User: How can a small protein grip a surface that mixes charged side chains, exposed backbone and greasy patches, when every polar group it buries must give up water? The target is a cytochrome c domain-containing protein from Legionellales, and the binder is an 89-residue minibinder.

Target sequence: MKKFVLALILCAPPAIYAEENTTLVANTAMVCTACHGQEGNSTNPDWPNLAGQHPKYFVKQLKDMKNSNVRDAPTMKALAATLSEQDMDDLATYYAKMPLAQGRTPKEFLRRGELLYRGGDFSKRITACIACHGPKGTGNAQAGFPLLSGQHAAYTVLQLLAFKDGKRKNDLNHIMQDISSRMSQDDMEAVAHYIEGLH

Starting binder: MGFELFIELINRFKKNEELLKYQKEFIKNVIKEYEEEVGRKATAEDILLYFTGYGFFYSEEYLEEFEEYFDPEEYEEYLEEFEEFYDEL

Predicted starting complex, target first:
């Protein structure tokens, strides 16, 4: 009978609104994909994967890069200057839903990288990464500690060096600066490659 | 050193009720994973050493080096401070 026609008129499907919202955020994200990849997995190991990153951390990094005093990132500063706070929140939510990157740890880094990540190095007074980033590198979304799992090793080394050198100082209470100051470059490479293989 | 950083982090969370709630939930989840791995109830000292990386994942030989490496009085102070937090979880 024709009574189902009235039901169709009264039931605007939620999927229409979800598709439009997803399309608008995806169009805003298209500028980002040139460097960070289609789903937030970059092909340049110097540029971070964004897929699965925690929104609080993501928004904080965009705001801090816009302010060059705490995180020096000239290219991202220029891009962040064009974003509203609503844009930053929308992008953070969009990338948080993307599948995590999966990397591999080369065999030569596995033993030293695992020891550093899970145990630190008491002789160098290097604190274990597990204390803030967790045993699987999932971070702490509410505390604003980033997801590390699957992140490019080269990017991780660049950030640890930036903390050590004072080019990045947007860390809570200088925690990452203090930790990185005790690491050699070989330590940074070992733990960064271990992190890339975390899942 | 690692104890100082971890205790400073906890004390910073105590200044924000919402952040403290989320950090307590994080620590409780890690304690659960730890206890499943080791097959026994964790003590505050177990978790302090686990989060600061001293001793849990290394041999007894590494633990002996750990004890030579820092001031027992300083360690006891950090352990006492962490025990107060741990008891409130």
């Amino acid at each position: 009978m024709k009574k189902f026609v009235l039901a169709l008129i009264l039931c605007a499907p939620p999927a229409i609104y979800a598709e439009e919202n997803t399309t608008l955020v995806a169009n805003t994200a298209m500028v980002c994909t040139a460097c960070h990849g289609q789903e937030g997995n970059s092909t340049n190991p110097d540029w971070p994967n964004l897929a699965g990153q925690h929104p609080k951390y993501f928004v904080k990094q965009l705001k801090d890069m816009k302010n060059s005093n705490v995180r020096d990132a000239p290219t991202m500063k220029a891009l962040a200057a064009t974003l509203s706070e609503q844009d930053m929140d929308d992008l953070a939510t969009y990338y948080a839903k993307m599948p995590l990157a999966q990397g591999r740890t080369p065999k030569e880094f596995l033993r030293r990288g695992e020891l550093l990540y899970r145990g630190g190095d008491f002789s160098k007074r290097i604190t274990a990464c597990i204390a803030c980033h967790g045993p699987k590198g999932t971070g702490n979304a509410q505390a604003g500690f980033p997801l590390l799992s699957g992140q490019h090793a080269a990017y991780t080394v660049l950030q640890l060096l930036a903390f050590k050198d004072g080019k990045r100082k947007n860390d809570l209470n200088h925690i990452m600066q203090d930790i990185s100051s005790r690491m050699s470059q070989d330590d940074m490479e070992a733990v960064a490659h271990y992190i890339e293989g975390l899942h | 050193m690692g104890f100082e950083l971890f205790i400073e982090l906890i004390n910073r969370f105590k200044k924000n009720e919402e952040l403290l709630k989320y950090q307590k939930e994080f620590i409780k989840n890690v304690i659960k994973e730890y206890e499943e791995e080791v097959g026994r109830k964790a003590t505050a000292e177990d978790i302090l050493l686990y989060f600061t990386g001293y001793g849990f994942f290394y041999s007894e030989e590494y633990l002996e080096e750990f004890e030579e490496y820092f001031d027992p009085e300083e360690y006891e102070e950090y352990l006492e401070e962490f025990e107060e937090f741990y008891d409130e979880l």

Model: It needs to cover nonpolar surface while finding partners for buried polar groups. The starting binder has no reliably predicted placement on the target. All structures and effects on binding here are computed predictions, presumably reasonable guesses, and none is a measurement.

User: Briefly: M1D with E37Y, and binding?

Model: They are predicted to impair it. A loop methionine becomes acidic and a helix 2 glutamate becomes aromatic, but neither version docks convincingly, so contacts cannot say why. The starting binder remains the working design.

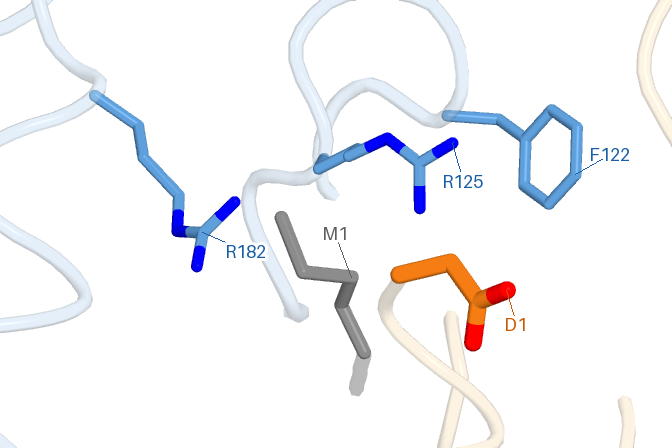
M1D is shown with the old side chain gray, the new one orange, and target Phe122, Arg125 and Arg182 blue. The close-ups each come from a single predicted structure, whose polar contacts are dashed; a bond that most other predictions lack is treated as absent in the text.

User: Could Y50F with Y62F weaken the interaction with the target?

Model: Unlikely; predicted binding stays similar. These changes remove hydroxyls from helices 3 and 4, and the binder's placement remains uncertain. Neither is kept.

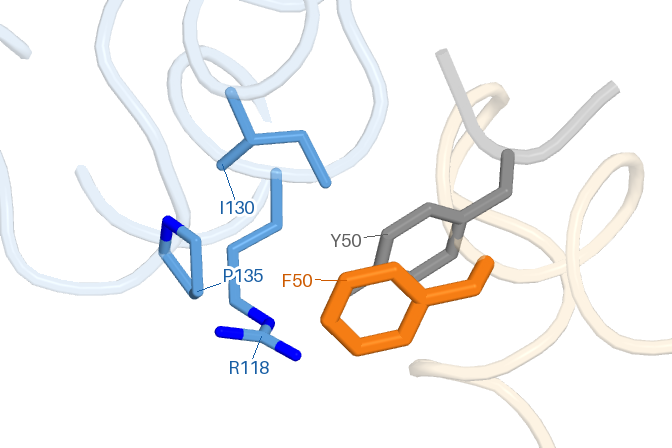
Y50F is shown with target Arg118, Ile130 and Pro135.

User: Does Q23Y bring about stronger binding than that of the working design?

Model: Yes, stronger binding is predicted. The binder now has a credible placement, with Tyr23 in helix 2 hydrogen bonding to the backbone of target Ala131. The rigid ring may present its polar group better than flexible glutamine does. Q23Y is kept.

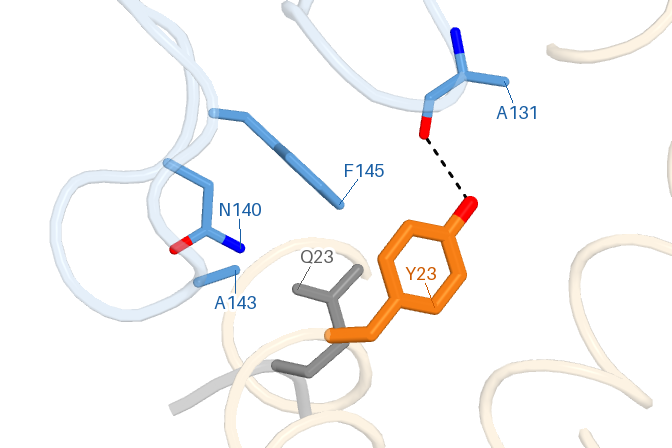
Q23Y is shown with target Ala131, Asn140, Ala143 and Phe145.

User: Do I31V and S59D weaken the interaction between binder and target?

Model: No, the modelled interaction tightens, and both are kept. The binder's loop residue Ser59 only grazes target Arg111, whereas Asp59 forms a salt bridge with it. Elsewhere, binder Leu5, Phe57 and Tyr62 gain contact with target Thr127, Glu114 and Phe122, respectively. Position 31 in helix 2 makes no lasting contact either way, so the charge pair is the likelier cause, though it is not tested alone.

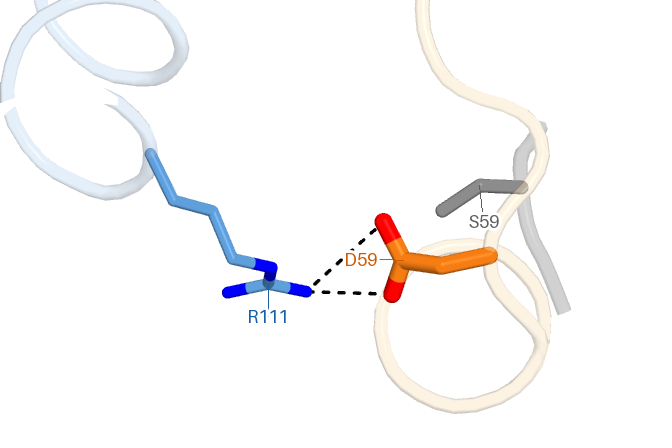
S59D is shown with target Arg111.

User: What happens to binding in the E4N, Y22R, F56D variant?

Model: It is predicted to fall sharply, so the variant is dropped. In helix 1, position 4 trades a salt bridge with target Arg125 for contact with Phe122. In helix 2, Arg22 exchanges a hydrogen bond to target Asn140 for one to Gln142, and brings positive charge near target Lys56. Loop residue Asp56 gains a salt bridge with target Arg118. Repulsion and the lost bridge may outweigh that gain.

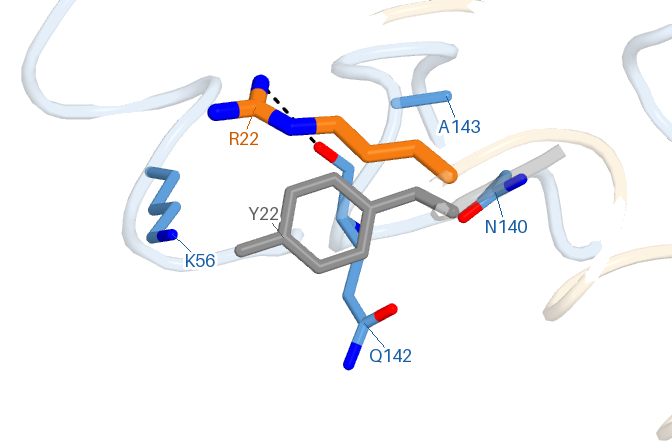
Y22R is shown with target Lys56, Asn140, Gln142 and Ala143.

User: Briefly: Y22D with F57P, and binding?

Model: They greatly impair predicted binding, and neither is kept. Asp22 still lies against target Gln142 and Ala143 but lacks the backbone hydrogen bond to Asn140. In the binder's loop, Phe57 rests on target Glu114 and Leu115, while Pro57 makes no stable contact. Proline may both uncover that patch and distort the loop, though either change could contribute.

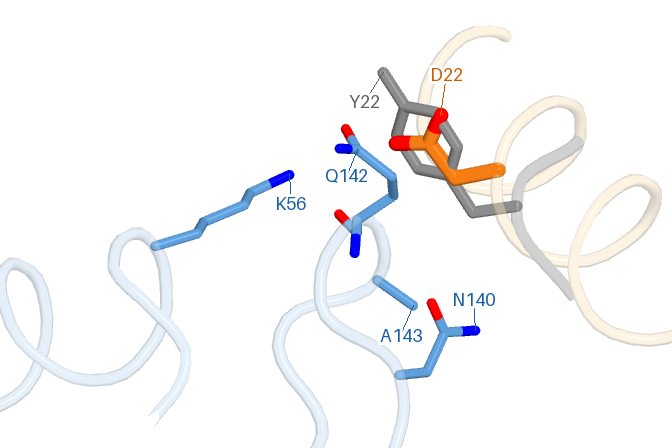
Y22D is shown with target Lys56, Asn140, Gln142 and Ala143.

User: Could E4K, R12W and F26P weaken the interaction?

Model: Yes, it is predicted to weaken greatly, and the binder loses its defined placement. Helix 1 gives up the salt bridges from Glu4 to target Arg125 and from Arg12 to target Asp178. Helix 2 loses the Phe26 ring that covers target Ala131, Cys132, Gly134 and Asn140, and receives a helix-breaking proline. Any of these could matter, and all are discarded.

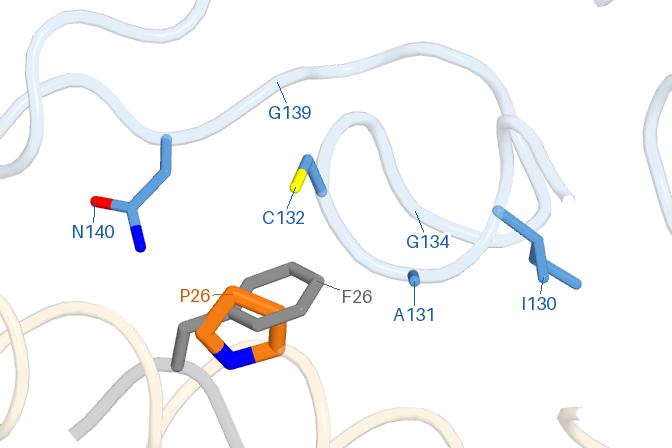
F26P is shown with target Ile130, Ala131, Cys132, Gly134, Gly139 and Asn140.

User: Do Y23D and F26I give stronger binding than the working design has?

Model: No, computed binding weakens severely, and no dependable docking remains. Aspartate is probably too short to replace the bond from Tyr23 to target Ala131, and branched isoleucine cannot reproduce the flat face of binder Phe26. Their separate effects are unknown, and both rings stay.

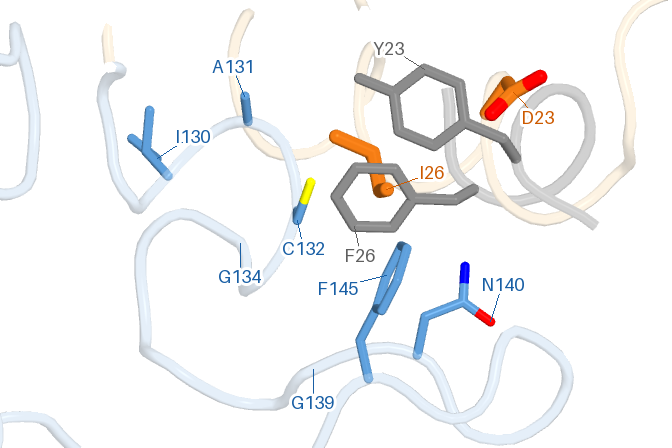
F26I and Y23D are shown with target Ile130, Ala131, Cys132, Gly134, Asn140 and Phe145.

User: Do T52E and Y62I weaken the interaction?

Model: No, the predicted interaction is essentially unaffected. In helix 3, Thr52 only brushes target Arg118 and Gly119, while the longer Glu52 hydrogen bonds to target Thr127 and the Ala128 backbone. In helix 4, Ile62 retains contact with target Leu115 but loses Phe122. Gains and losses may cancel, and neither change is kept.

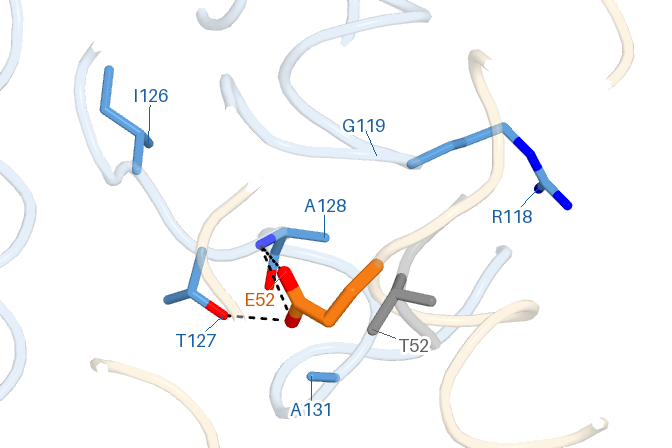
T52E is shown with target Arg118, Gly119, Thr127 and Ala128.

User: What happens to binding in the Y50R, F56L variant?

Model: It is expected to stay put, so the working design stands. Tyr50 leans on target Ile130, which Arg50 only skims. Leu56 keeps Phe56's contact with target Arg118 and adds Glu114 and Leu115, just as binder Phe57 loses those two. One nonpolar loop residue seems able to cover for another.

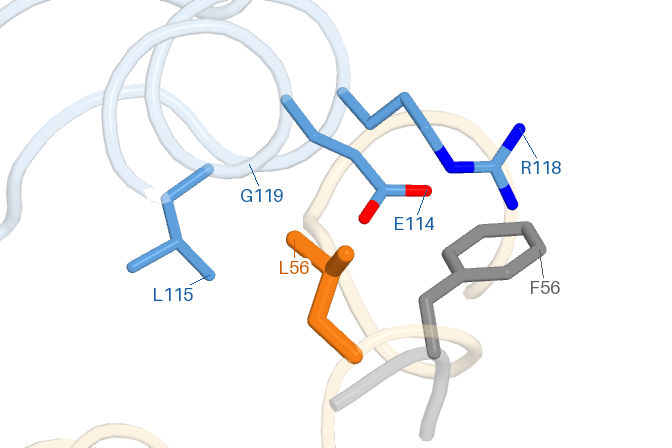
F56L is shown with target Glu114, Leu115, Arg118 and Gly119.

User: Briefly: E68K with Y69N, and binding?

Model: They improve predicted binding, and both are carried forward. In helix 4, position 68 has no persistent target contact before or after. Tyr69 lies against target Phe122 and Ser123, whereas Asn69 hardly reaches Phe122. The contacts do not explain this gain.

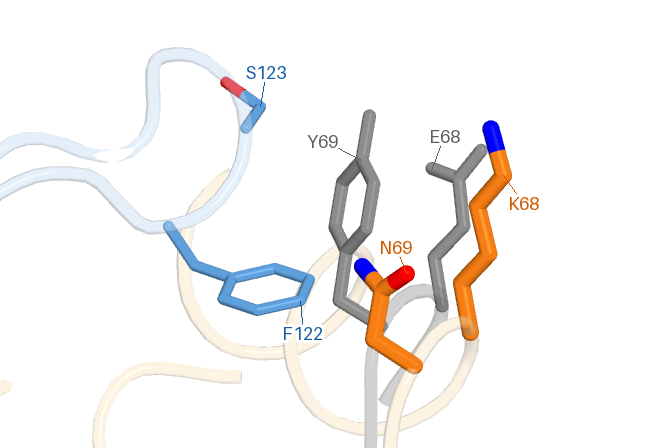
Y69N and E68K are shown with target Phe122 and Ser123.

User: Could F57P alone weaken the interaction?

Model: Yes, weaker binding is predicted, so Phe57 stays. Proline again gives up target Glu114 and Leu115. Farther away, binder Glu8 loses a salt bridge to target Arg125, and binder Phe13 leaves target Cys132. The earlier pairing with Y22D fares worse still, suggesting that Asp22 adds its own cost, although the working design differs between the two.

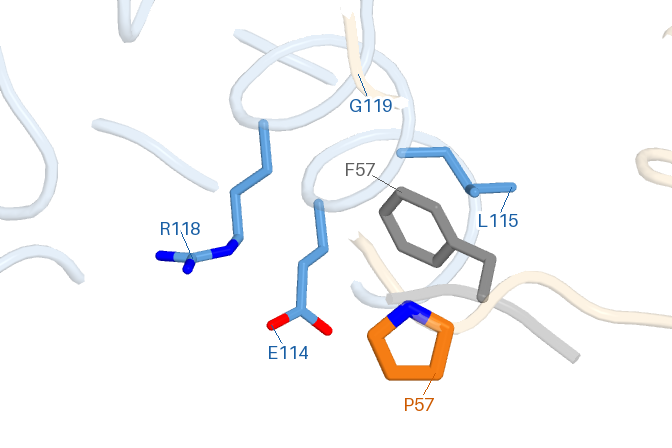
F57P is shown with target Glu114, Leu115, Arg118 and Gly119.

User: Do R12A and E25D bring about stronger binding?

Model: No, modelled binding weakens, and both are dropped. Arg12 forms a salt bridge with target Asp178 and a hydrogen bond to the Asn173 backbone, and alanine makes neither. Shortening Glu25 in helix 2 removes only a faint contact with target Gln142, so the missing arginine is the more plausible cause.

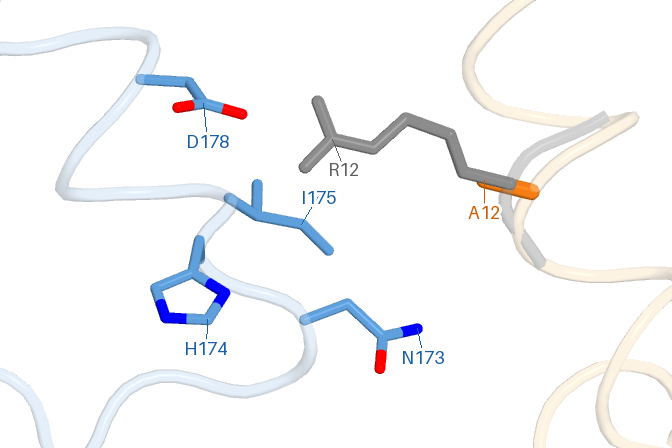
R12A is shown with target Asn173, His174, Ile175 and Asp178.

User: Do G53D and E65D weaken the interaction between binder and target?

Model: Yes, the predicted interaction weakens, and neither is kept. Loop residue Gly53 shares a backbone-to-backbone hydrogen bond with target Arg118. Asp53 loses it, perhaps because the loop needs glycine's flexibility, and binder Phe56 and Phe57 lose contacts too. In helix 4, Glu65 hydrogen bonds to target Ser123 despite the like charge of nearby Asp121, while the shorter Asp65 scarcely reaches that serine. Either change could be responsible.

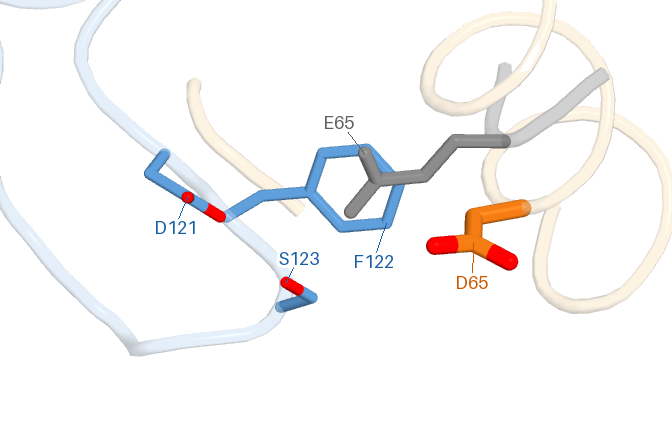
E65D is shown with target Asp121, Phe122 and Ser123.

User: What happens to binding in the N16D, Y22G, E25N variant?

Model: It is expected to go up, and all three join the working design. Loop position 16 has no steady contact either way. Gly22 gives up most of tyrosine's contact with target Asn140, Gln142 and Ala143, but Asn25 hydrogen bonds to the first two, where Glu25 merely grazes Gln142. Binder Tyr23 also gains target Phe145, and binder Arg12 and Leu19 add contacts with target Asn173. Removing the bulky ring may let helix 2 settle differently, though no change is isolated.

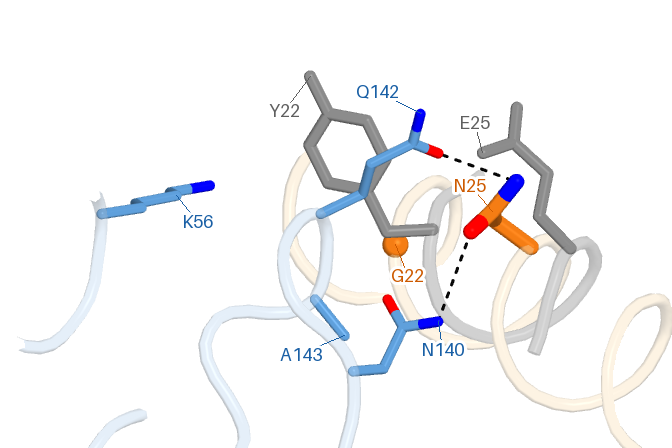
Y22G and E25N are shown with target Lys56, Asn140, Gln142 and Ala143.

User: Briefly: G2P with F51L, and binding?

Model: They improve computed binding, and both are kept. In the N-terminal loop, Pro2 rests against target Phe122, which Gly2 only brushes. Binder Met1 gains a backbone hydrogen bond with target Gly119 and contacts with Thr127 and Ala128, while binder Glu8 loses its bridge to target Arg125. In helix 3, Leu51 covers target Ile130 and Ala131 just as phenylalanine does. Proline may order the terminus, or the smaller leucine may make room for it.

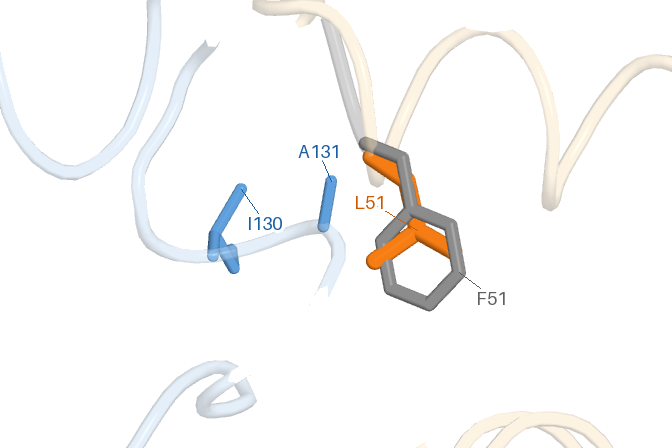
F51L is shown with target Ile130 and Ala131.

User: Which design is best overall?

Model: This last variant, which carries G2P, N16D, Y22G, Q23Y, E25N, I31V, F51L, S59D, E68K and Y69N. It is predicted to bind far better than the starting binder, with a confidently modelled interface.

Final sequence: MPFELFIELINRFKKDEELLKGYKNFIKNVVKEYEEEVGRKATAEDILLYLTGYGFFYDEEYLEEFEKNFDPEEYEEYLEEFEEFYDEL

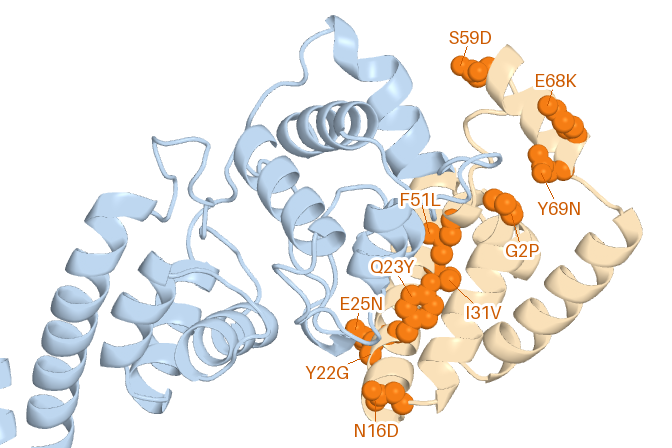
The final complex is shown with the target pale blue, the binder pale orange, and side chains that differ from the start as orange spheres.

User: What does this target want from a binder?

Model: The predictions favor aromatic rings at binder positions 23 and 26: a tyrosine that bonds to the backbone of target Ala131 and meets Phe145, and a phenylalanine across target Ala131 to Gly134. Nonpolar binder residues Leu9, Phe13 and Leu51 extend this cover to target Ile175 and Ile130, while binder Pro2, Tyr62 and Phe66 gather around target Phe122.

Around these patches, they favor complementary charges: binder Glu4 for target Arg125, binder Arg12 for target Asp178, and binder Asp59 for target Arg111. An amide at binder position 25, alongside glycine at 22, suits target Asn140 and Gln142. The favored binder loop has glycine at 53 and a nonpolar side chain at 56 or 57 over target Glu114 and Leu115.

They disfavor proline at binder position 57. With less certainty, because these changes come in groups, they also disfavor either charge at 22, losing the rings at 23 and 26, breaking the salt bridges from 4 and 12, and aspartates at 53 and 65.